The starting design was a 64-residue minibinder whose two helices lay against a bacterial ChsH2 rubredoxin-like zinc ribbon domain-containing protein.

Target sequence: MPESIIKGYYENLRKGKLIGNKCKCGGYTFPPTAACEHCGNSETEAIELSGEGALLFVSHSMAPPPNPRFNKIAPYAYGHVCLEEGIYVQAIINGIDIEPESLMKYYEKCPVKVRADIIEAEGLPVLAFKIV

Starting binder sequence: SKEELKKEDMSLIYQVFQVQYLESEVFENDDMSDKEHKETDAELKKMALDLRRQARAVLFAAQN

Structure prediction before any mutation:
């Protein structure tokens, strides 16, 4: 068992894995927590998520990024993603044109299919998504 | 208004990334004890979950 949930999350990202929790109640939690976000039961099972999902909303980053590790990749797009497991996450959207006209076109096409795309910001593994 | 919903979404997402920044600092910190990790993990994960729920609610309101 990882000694830190936060460290475990980043270590799994570094391995290219999205590891969440599945509860007996049927609910999923990702990023992981000590207990199910839906019912509070601490007896949850680690599962690997597919990384497949739908982009529901996309927009540009705010400057400056709250994490200074992101300064070299800013400005970037961010979005709201619903994973196929039914989990909502907010993340960087990688590999798209961030010009305002282009972002509006992407937004008007949502929902669009995305896949997890783990990137690196100054040594930190970061969960992002790319349009597929 | 749509402008007010966009400002609320941007503010919430900035806070989501602020909490992610704090989590990344925990990941990089080699000097924390196991007890400090447990307490910090719980607090930051609770903050992250609360913000994620708020962001989802704003997203759905903006799409109605």
């Amino acid at each position: 068992m990882p000694e830190s949930i936060i460290k475990g999350y980043y270590e799994n990202l570094r391995k290219g894995k999205l590891i969440g929790n599945k509860c007996k109640c049927g609910g999923y939690t990702f990023p992981p927590t000590a207990a199910c976000e839906h019912c509070g039961n601490s007896e949850t099972e680690a599962i690997e998520l597919s990384g497949e999902g739908a982009l529901l909303f996309v927009s540009h980053s705010m400057a400056p990024p709250p994490n200074p590790r992101f300064n070299k990749i800013a400005p970037y797009a961010y979005g709201h993603v619903c994973l196929e497991e039914g989990i909502y996450v907010q993340a960087i959207i990688n590999g798209i044109d961030i010009e305002p006209e282009s972002l509006m076109k992407y937004y008007e096409k949502c929902p669009v299919k995305v896949r997890a795309d783990i990137i690196e910001a100054e040594g930190l593994p970061v969960l992002a998504f790319k349009i597929v | 208004s749509k402008e007010e919903l966009k400002k609320e979404d941007m503010s919430l997402i900035y806070q989501v990334f602020q909490v992610q920044y704090l989590e990344s600092e925990v990941f990089e910190n080699d000097d924390m004890s196991d007890k400090e990790h447990k307490e910090t993990d719980a607090e930051l994960k609770k903050m992250a979950l609360d913000l994620r729920r708020q962001a989802r609610a704003v997203l759905f309101a903006a799409q109605n």

Binder helix 1 ran from the target's strand residues Y78 and H80, past the loop around P66, to the helix bearing I6, K7 and Y10. Helix 2 returned by way of target S4, T33 and E37 to F57 and Y88. All structures and outcomes here were computational predictions, not laboratory measurements. Each variant was made from, and compared with, the best design so far, termed the incumbent.

S24→D replaced a helix 1 serine that hydrogen-bonded to target N67 and R69 and lay against L124. The mutation was predicted to be deleterious. No reliable binding pose emerged, so there were no new contacts from which to infer a cause.

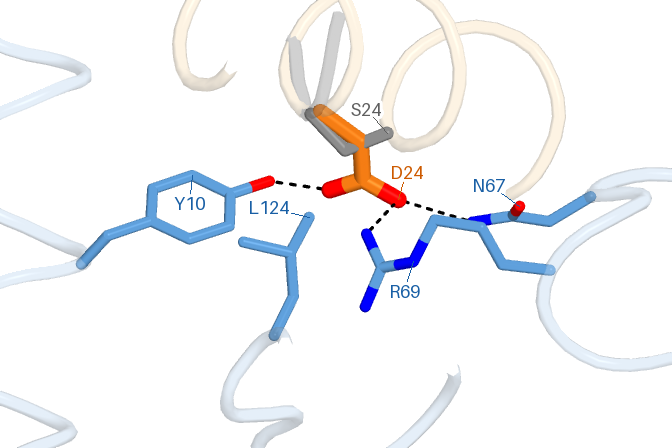
S24→D with target Y10, N67, R69 and L124, showing the old side chain in gray, the new one in orange and target residues in blue. In every panel, a dashed line is a polar contact in that particular model; the text follows the consensus of the predictions, so the two can differ.

R52→Y, in helix 2, exchanged an arginine that formed a salt bridge with target E37. The variant came out behind in the prediction. The tyrosine rested on target P31 and T33 without the ion pair, and binder S24 and N29 lost hydrogen bonds to target N67 and K7. Accommodating the large ring may have shifted the binder.

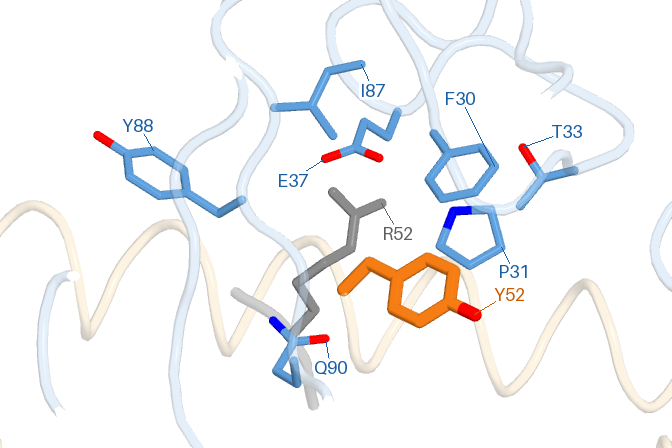
R52→Y near target P31, T33, E37 and Y88.

F27→L altered the end of helix 1, where the phenylalanine sat among target K7, Y10, R14 and L124. This variant was inferior by the score. Leucine touched target I6, K7 and Y10 but missed R14 and L124, and the salt bridge from binder E25 to target R69 disappeared. The smaller side chain probably could not span the site.

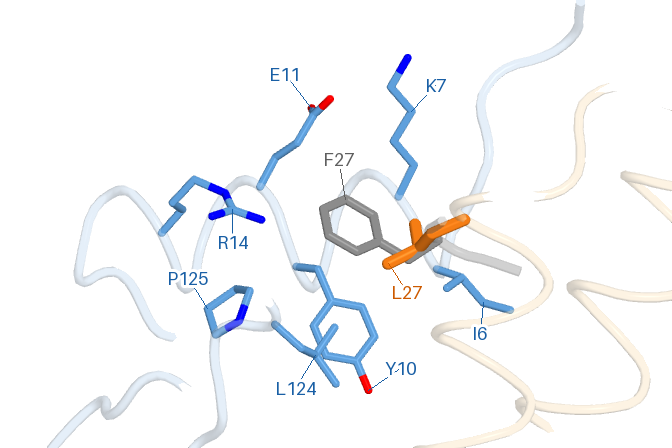
F27→L among target I6, K7, Y10, R14 and L124.

Q18→Y changed a helix 1 glutamine that leaned on target P66. The mutation was predicted to be beneficial, and the variant became the incumbent. Tyrosine kept the same partner, while binder D9 gained contact with target F57. Tyrosine often stacks well on proline, so it plausibly made more of an existing contact.

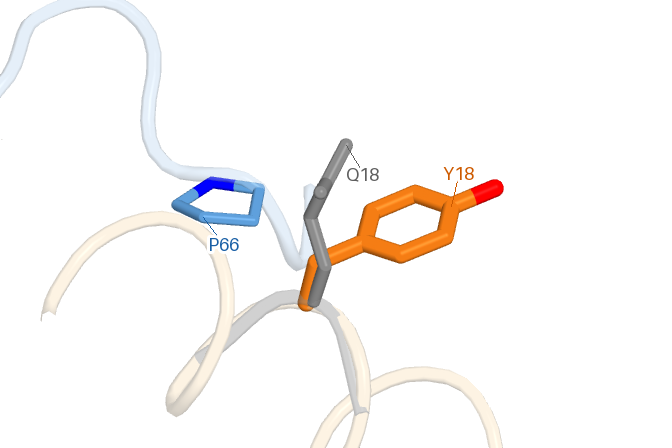
Q18→Y beside target P66.

F27→M, on the Y18 background, put a flexible chain in place of the ring that contacted target K7, Y10, R14 and L124. It came out far behind in the prediction. Like leucine, methionine met target I6, K7 and Y10 and gave up R14 and L124. Hydrophobicity alone appeared insufficient at a site where a broad, flat ring could lie against several side chains.

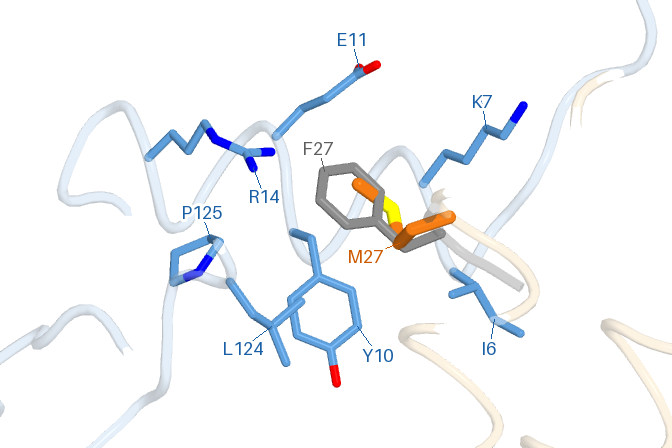
F27→M with target I6, K7, Y10, R14 and L124.

F27→P substituted proline for the same ring between target K7, Y10, R14 and L124. The mutation was expected to reduce affinity sharply, and the binder could not be placed with confidence. Proline lacks both an aromatic surface and a backbone amide hydrogen, so it may have disturbed the helix end as well as vacating the site.

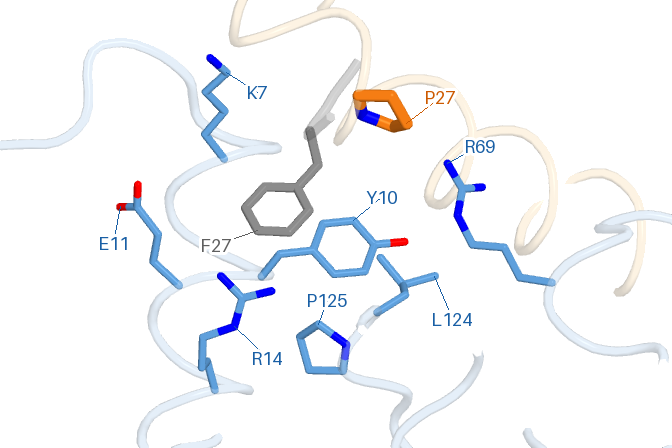
F27→P, superimposed on the incumbent's pose, with target K7, Y10, R14 and L124.

S24→D was then made in the presence of Y18, again removing the hydroxyl that bonded to target N67 and R69. The variant was inferior to the incumbent by the score. This time a pose was obtained, in which aspartate hydrogen-bonded to target Y10 and N67 and formed a salt bridge with R69. Binder Y21, however, left target P66, and binder L59 left target Y88. The cost of burying a larger, charged group may have outweighed its new bonds.

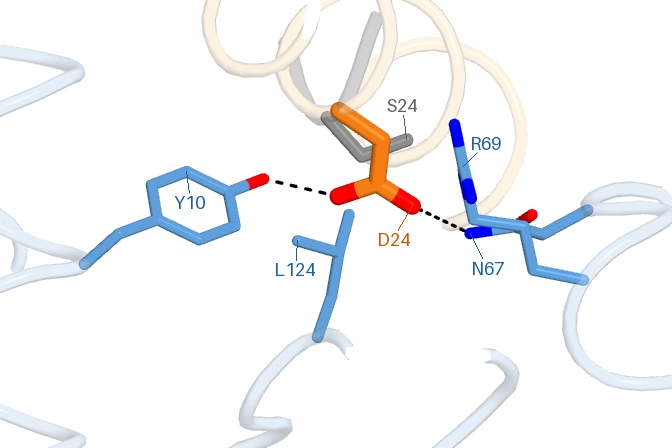
S24→D surrounded by target Y10, N67, R69 and L124.

H37→L replaced a helix 2 histidine lying against target S4 and K7. The variant came out ahead in the prediction and was carried forward. Leucine touched the same residues, and no contacts changed elsewhere. The contacts thus left the gain unexplained, although a nonpolar side chain might better suit the aliphatic stem of target K7.

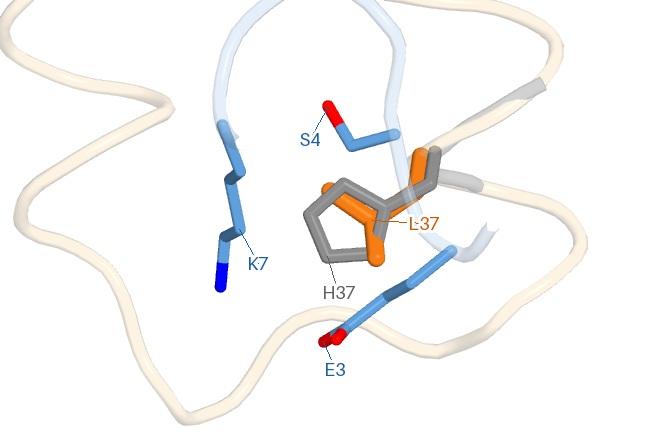
H37→L next to target E3, S4 and K7.

L59→I modified a leucine late in helix 2 that nestled against target L56, F57, H80 and Y88. The mutation was expected to reduce affinity. Of these partners, isoleucine retained only F57 and H80. Because the two side chains are isomers, shape was the likely cause, with branching nearer the backbone covering less of this strand surface.

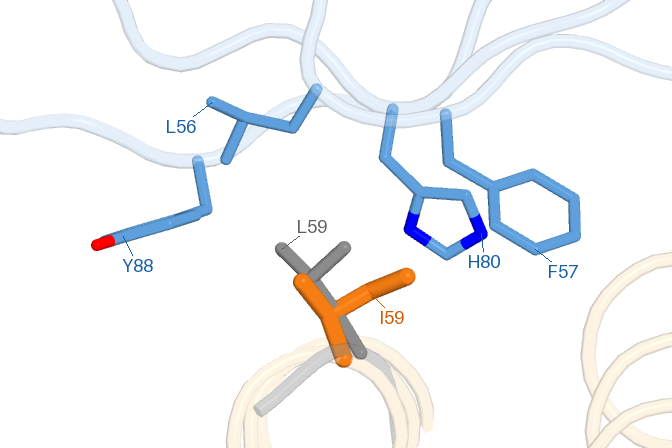
L59→I against target L56, F57, H80 and Y88.

R56→L removed a helix 2 arginine that paired with target E37 and lay on Y88. The mutation was predicted to be neutral, and the incumbent was retained. Leucine preserved the contact with target Y88 but not the salt bridge, and binder A55 and L59 lost some packing. The charge seemed dispensable, perhaps because binder R52 also paired with target E37.

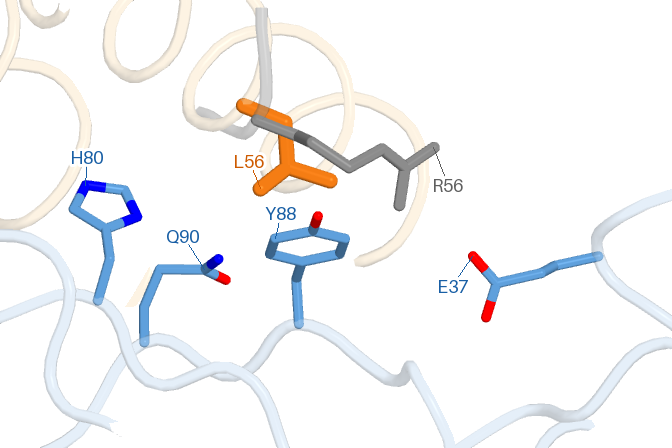
R56→L near target E37, H80, Y88 and Q90.

Y18→F deleted the hydroxyl from the helix 1 tyrosine resting on target P66. The variant was far inferior by the score. Phenylalanine held no consistent contact with the target, and binder F17 and L59 lost target Y76 and Y88, respectively. An aromatic ring was evidently not enough here, but the tyrosine had shown no hydrogen bond to the target that would explain so large an effect.

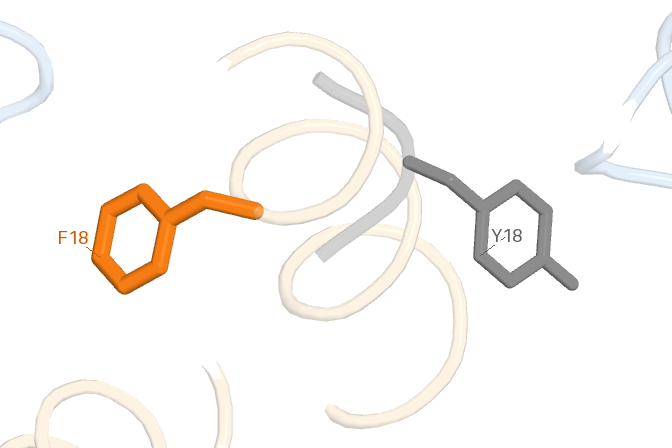
Y18→F, with the earlier binder superimposed on the new pose and no target residue near enough to draw.

R52→H placed a compact ring at the helix 2 position where arginine paired with target E37. The variant came out about level in the prediction and was not adopted. Histidine contacted target Y88 and hydrogen-bonded to Q90. These interactions may have offset the missing salt bridge, as the earlier tyrosine's contacts with target P31 and T33 had not.

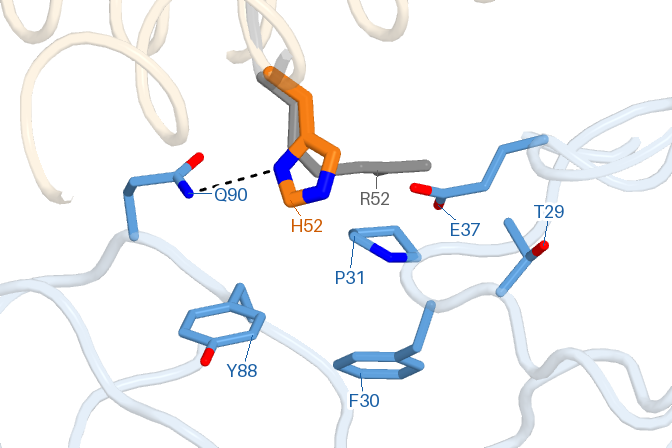
R52→H with target P31, E37, Y88 and Q90.

M10→E introduced a charge early in helix 1, where methionine touched target H60 in the incumbent. The mutation was predicted to be deleterious. Glutamate only grazed target M62 and Y78, while binder F17 lost its contacts with target M62 and Y76. A carboxylate was probably a poor match for this largely nonpolar patch.

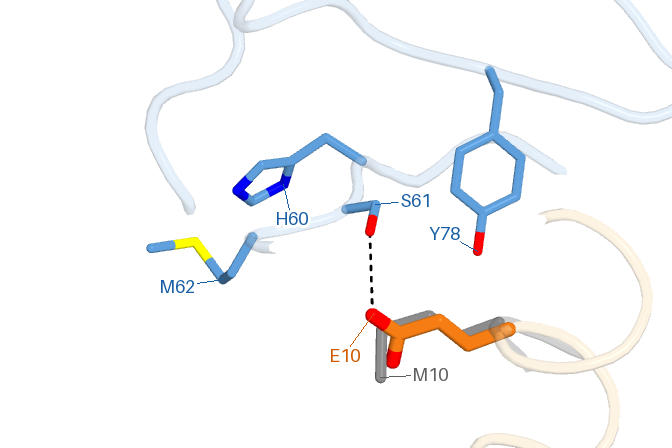
M10→E near target H60, S61, M62 and Y78.

E25→Q neutralized the helix 1 glutamate that formed a salt bridge with target R69. The variant came out behind in the prediction. Glutamine found no lasting partner, and binder S24 lost its hydrogen bonds to target N67 and R69. Although binder E28 took up the salt bridge, a charge at position 25 appeared better placed to organize this polar cluster.

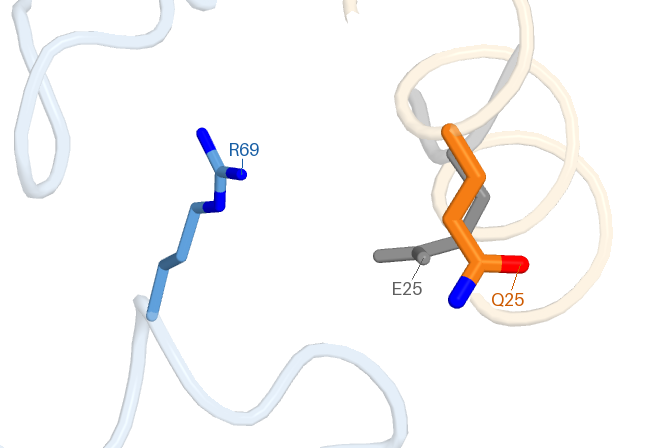
E25→Q beside target R69.

K38→A shortened a helix 2 lysine that had no persistent contact with the target. The variant was inferior by the score. Alanine likewise made none; elsewhere, binder D9 and D41 gained hydrogen bonds while M10 and F17 lost packing. These scattered changes offered no clear explanation.

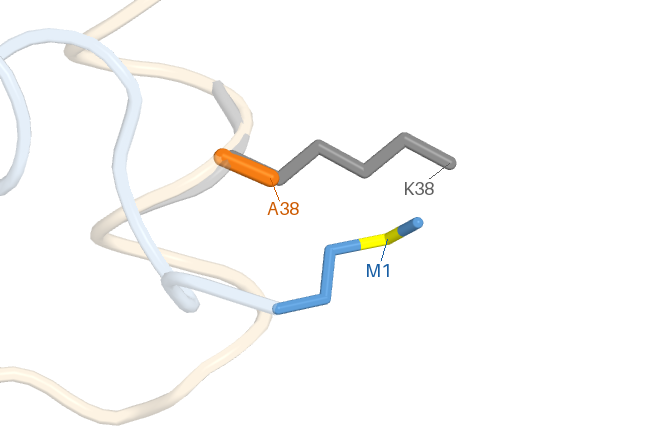
K38→A with target M1.

K6→I exchanged a lysine near the start of helix 1 that lay against target Y107. The mutation was expected to reduce affinity. Isoleucine did not engage the target consistently, and binder F17 lost target Y76. The long, flexible lysine probably reached a surface that the shorter, branched residue could not.

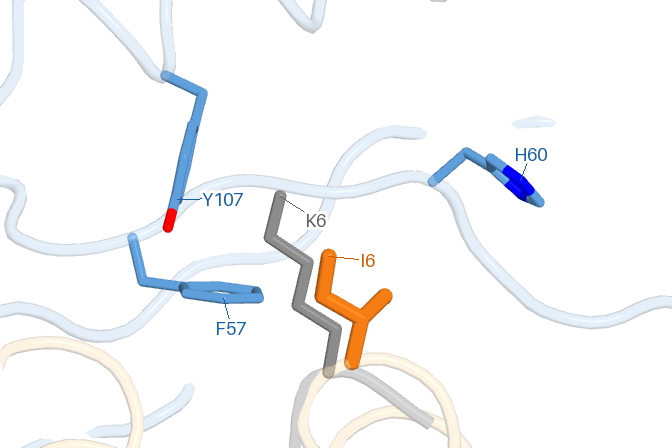
K6→I near target F57, H60 and Y107.

R56→W put an indole in place of the helix 2 arginine contacting target E37 and Y88. The mutation was predicted to be strongly deleterious. Tryptophan kept target Y88 without the salt bridge, and binder M10 and L59 lost target H60 and Y88, respectively. Since leucine had surrendered the same charge at no evident cost, the bulk and rigidity of tryptophan were the likelier cause.

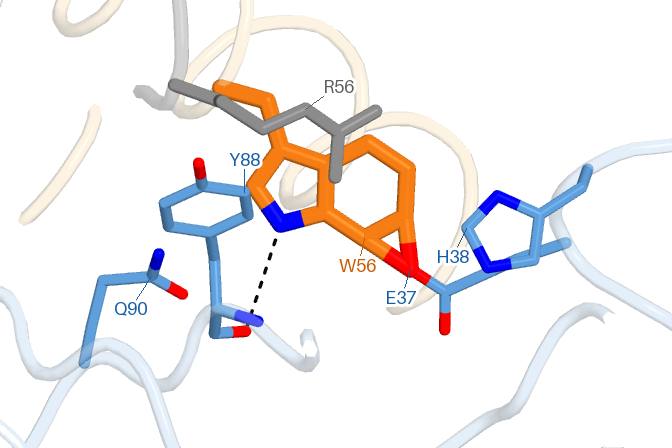
R56→W among target E37, H38, Y88 and Q90.

D41→L replaced a helix 2 aspartate that hydrogen-bonded to target S4 and the backbone of I5 and also touched I6. The variant fell far behind in the prediction. Leucine instead contacted target M1 and E3, with a hydrogen bond between its backbone and that of M1, and binder N29 lost its bond to target K7. The aspartate had probably capped the start of the target helix, where exposed amides favor an acceptor that a leucine side chain cannot supply.

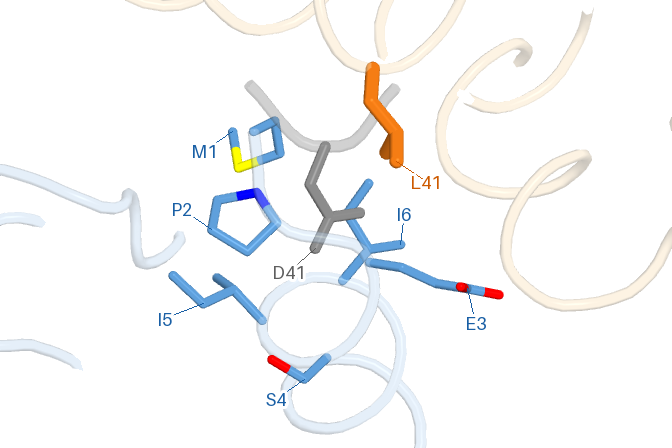
D41→L alongside target M1, E3, S4, I5 and I6.

K45→E reversed the charge of a helix 2 lysine that touched target T33 and hydrogen-bonded to the backbone of P32. The mutation was expected to enhance affinity and was kept. Glutamate lay against target T33 and A34 and hydrogen-bonded to the backbones of A34 and A35, while binder K6 and L49 gained target H60 and T33, respectively. The loop's amide groups likely made it a better partner for a carboxylate than for an amine.

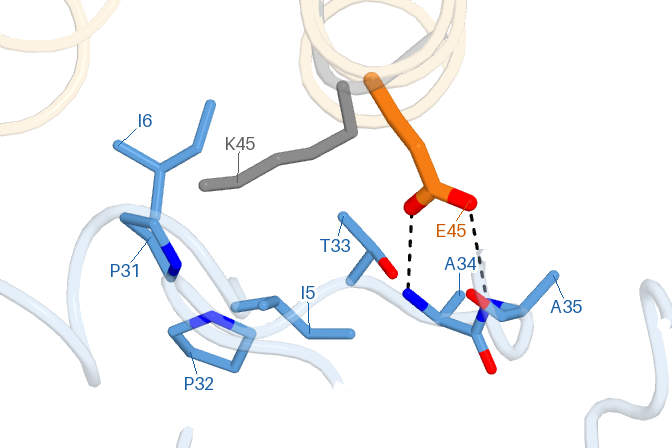
K45→E with target P32, T33, A34 and A35.

The best design overall carried Q18→Y + H37→L + K45→E. It was far superior to the starting design by the score, and its interface was predicted with confidence.

Final binder sequence: SKEELKKEDMSLIYQVFYVQYLESEVFENDDMSDKELKETDAELEKMALDLRRQARAVLFAAQN

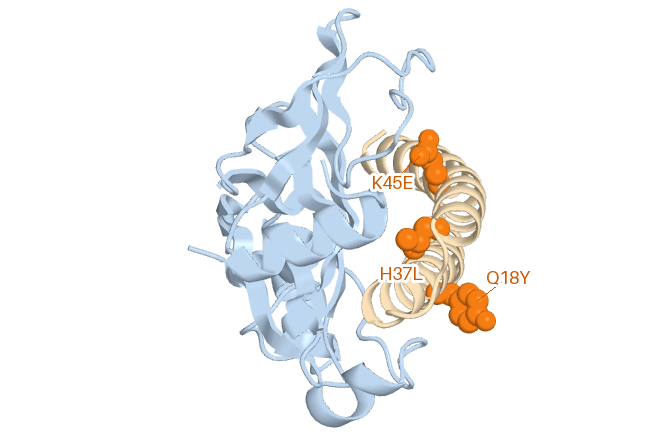
The final complex, with the target in pale blue, the binder in pale orange and side chains that differ from the start as orange spheres.

On binder helix 1, the predictions favored specific aromatic residues: tyrosine at 18 against target P66, and phenylalanine at 27 across target K7, Y10, R14 and L124. Between them, a small serine at 24 and an acidic glutamate at 25 suited target N67 and R69, while the long side chains of binder K6 and M10 were preferred to the replacements tried. Binder I13, Y14, F17 and Y21 supplied much of the remaining packing but were not varied.

On helix 2, the predictions favored leucines at 37 and 59, and carboxylates at 41 and 45 directed at the target backbone. The salt bridges to target E37 were individually replaceable, with histidine tolerated at 52 and leucine at 56. The changes predicted to be most damaging were methionine or proline at 27, phenylalanine at 18, leucine at 41 and tryptophan at 56. Also disfavored were leucine at 27, tyrosine at 52, alanine at 38, isoleucine at 6 or 59, loss of the charge at 25, and a new negative charge at 10 or 24.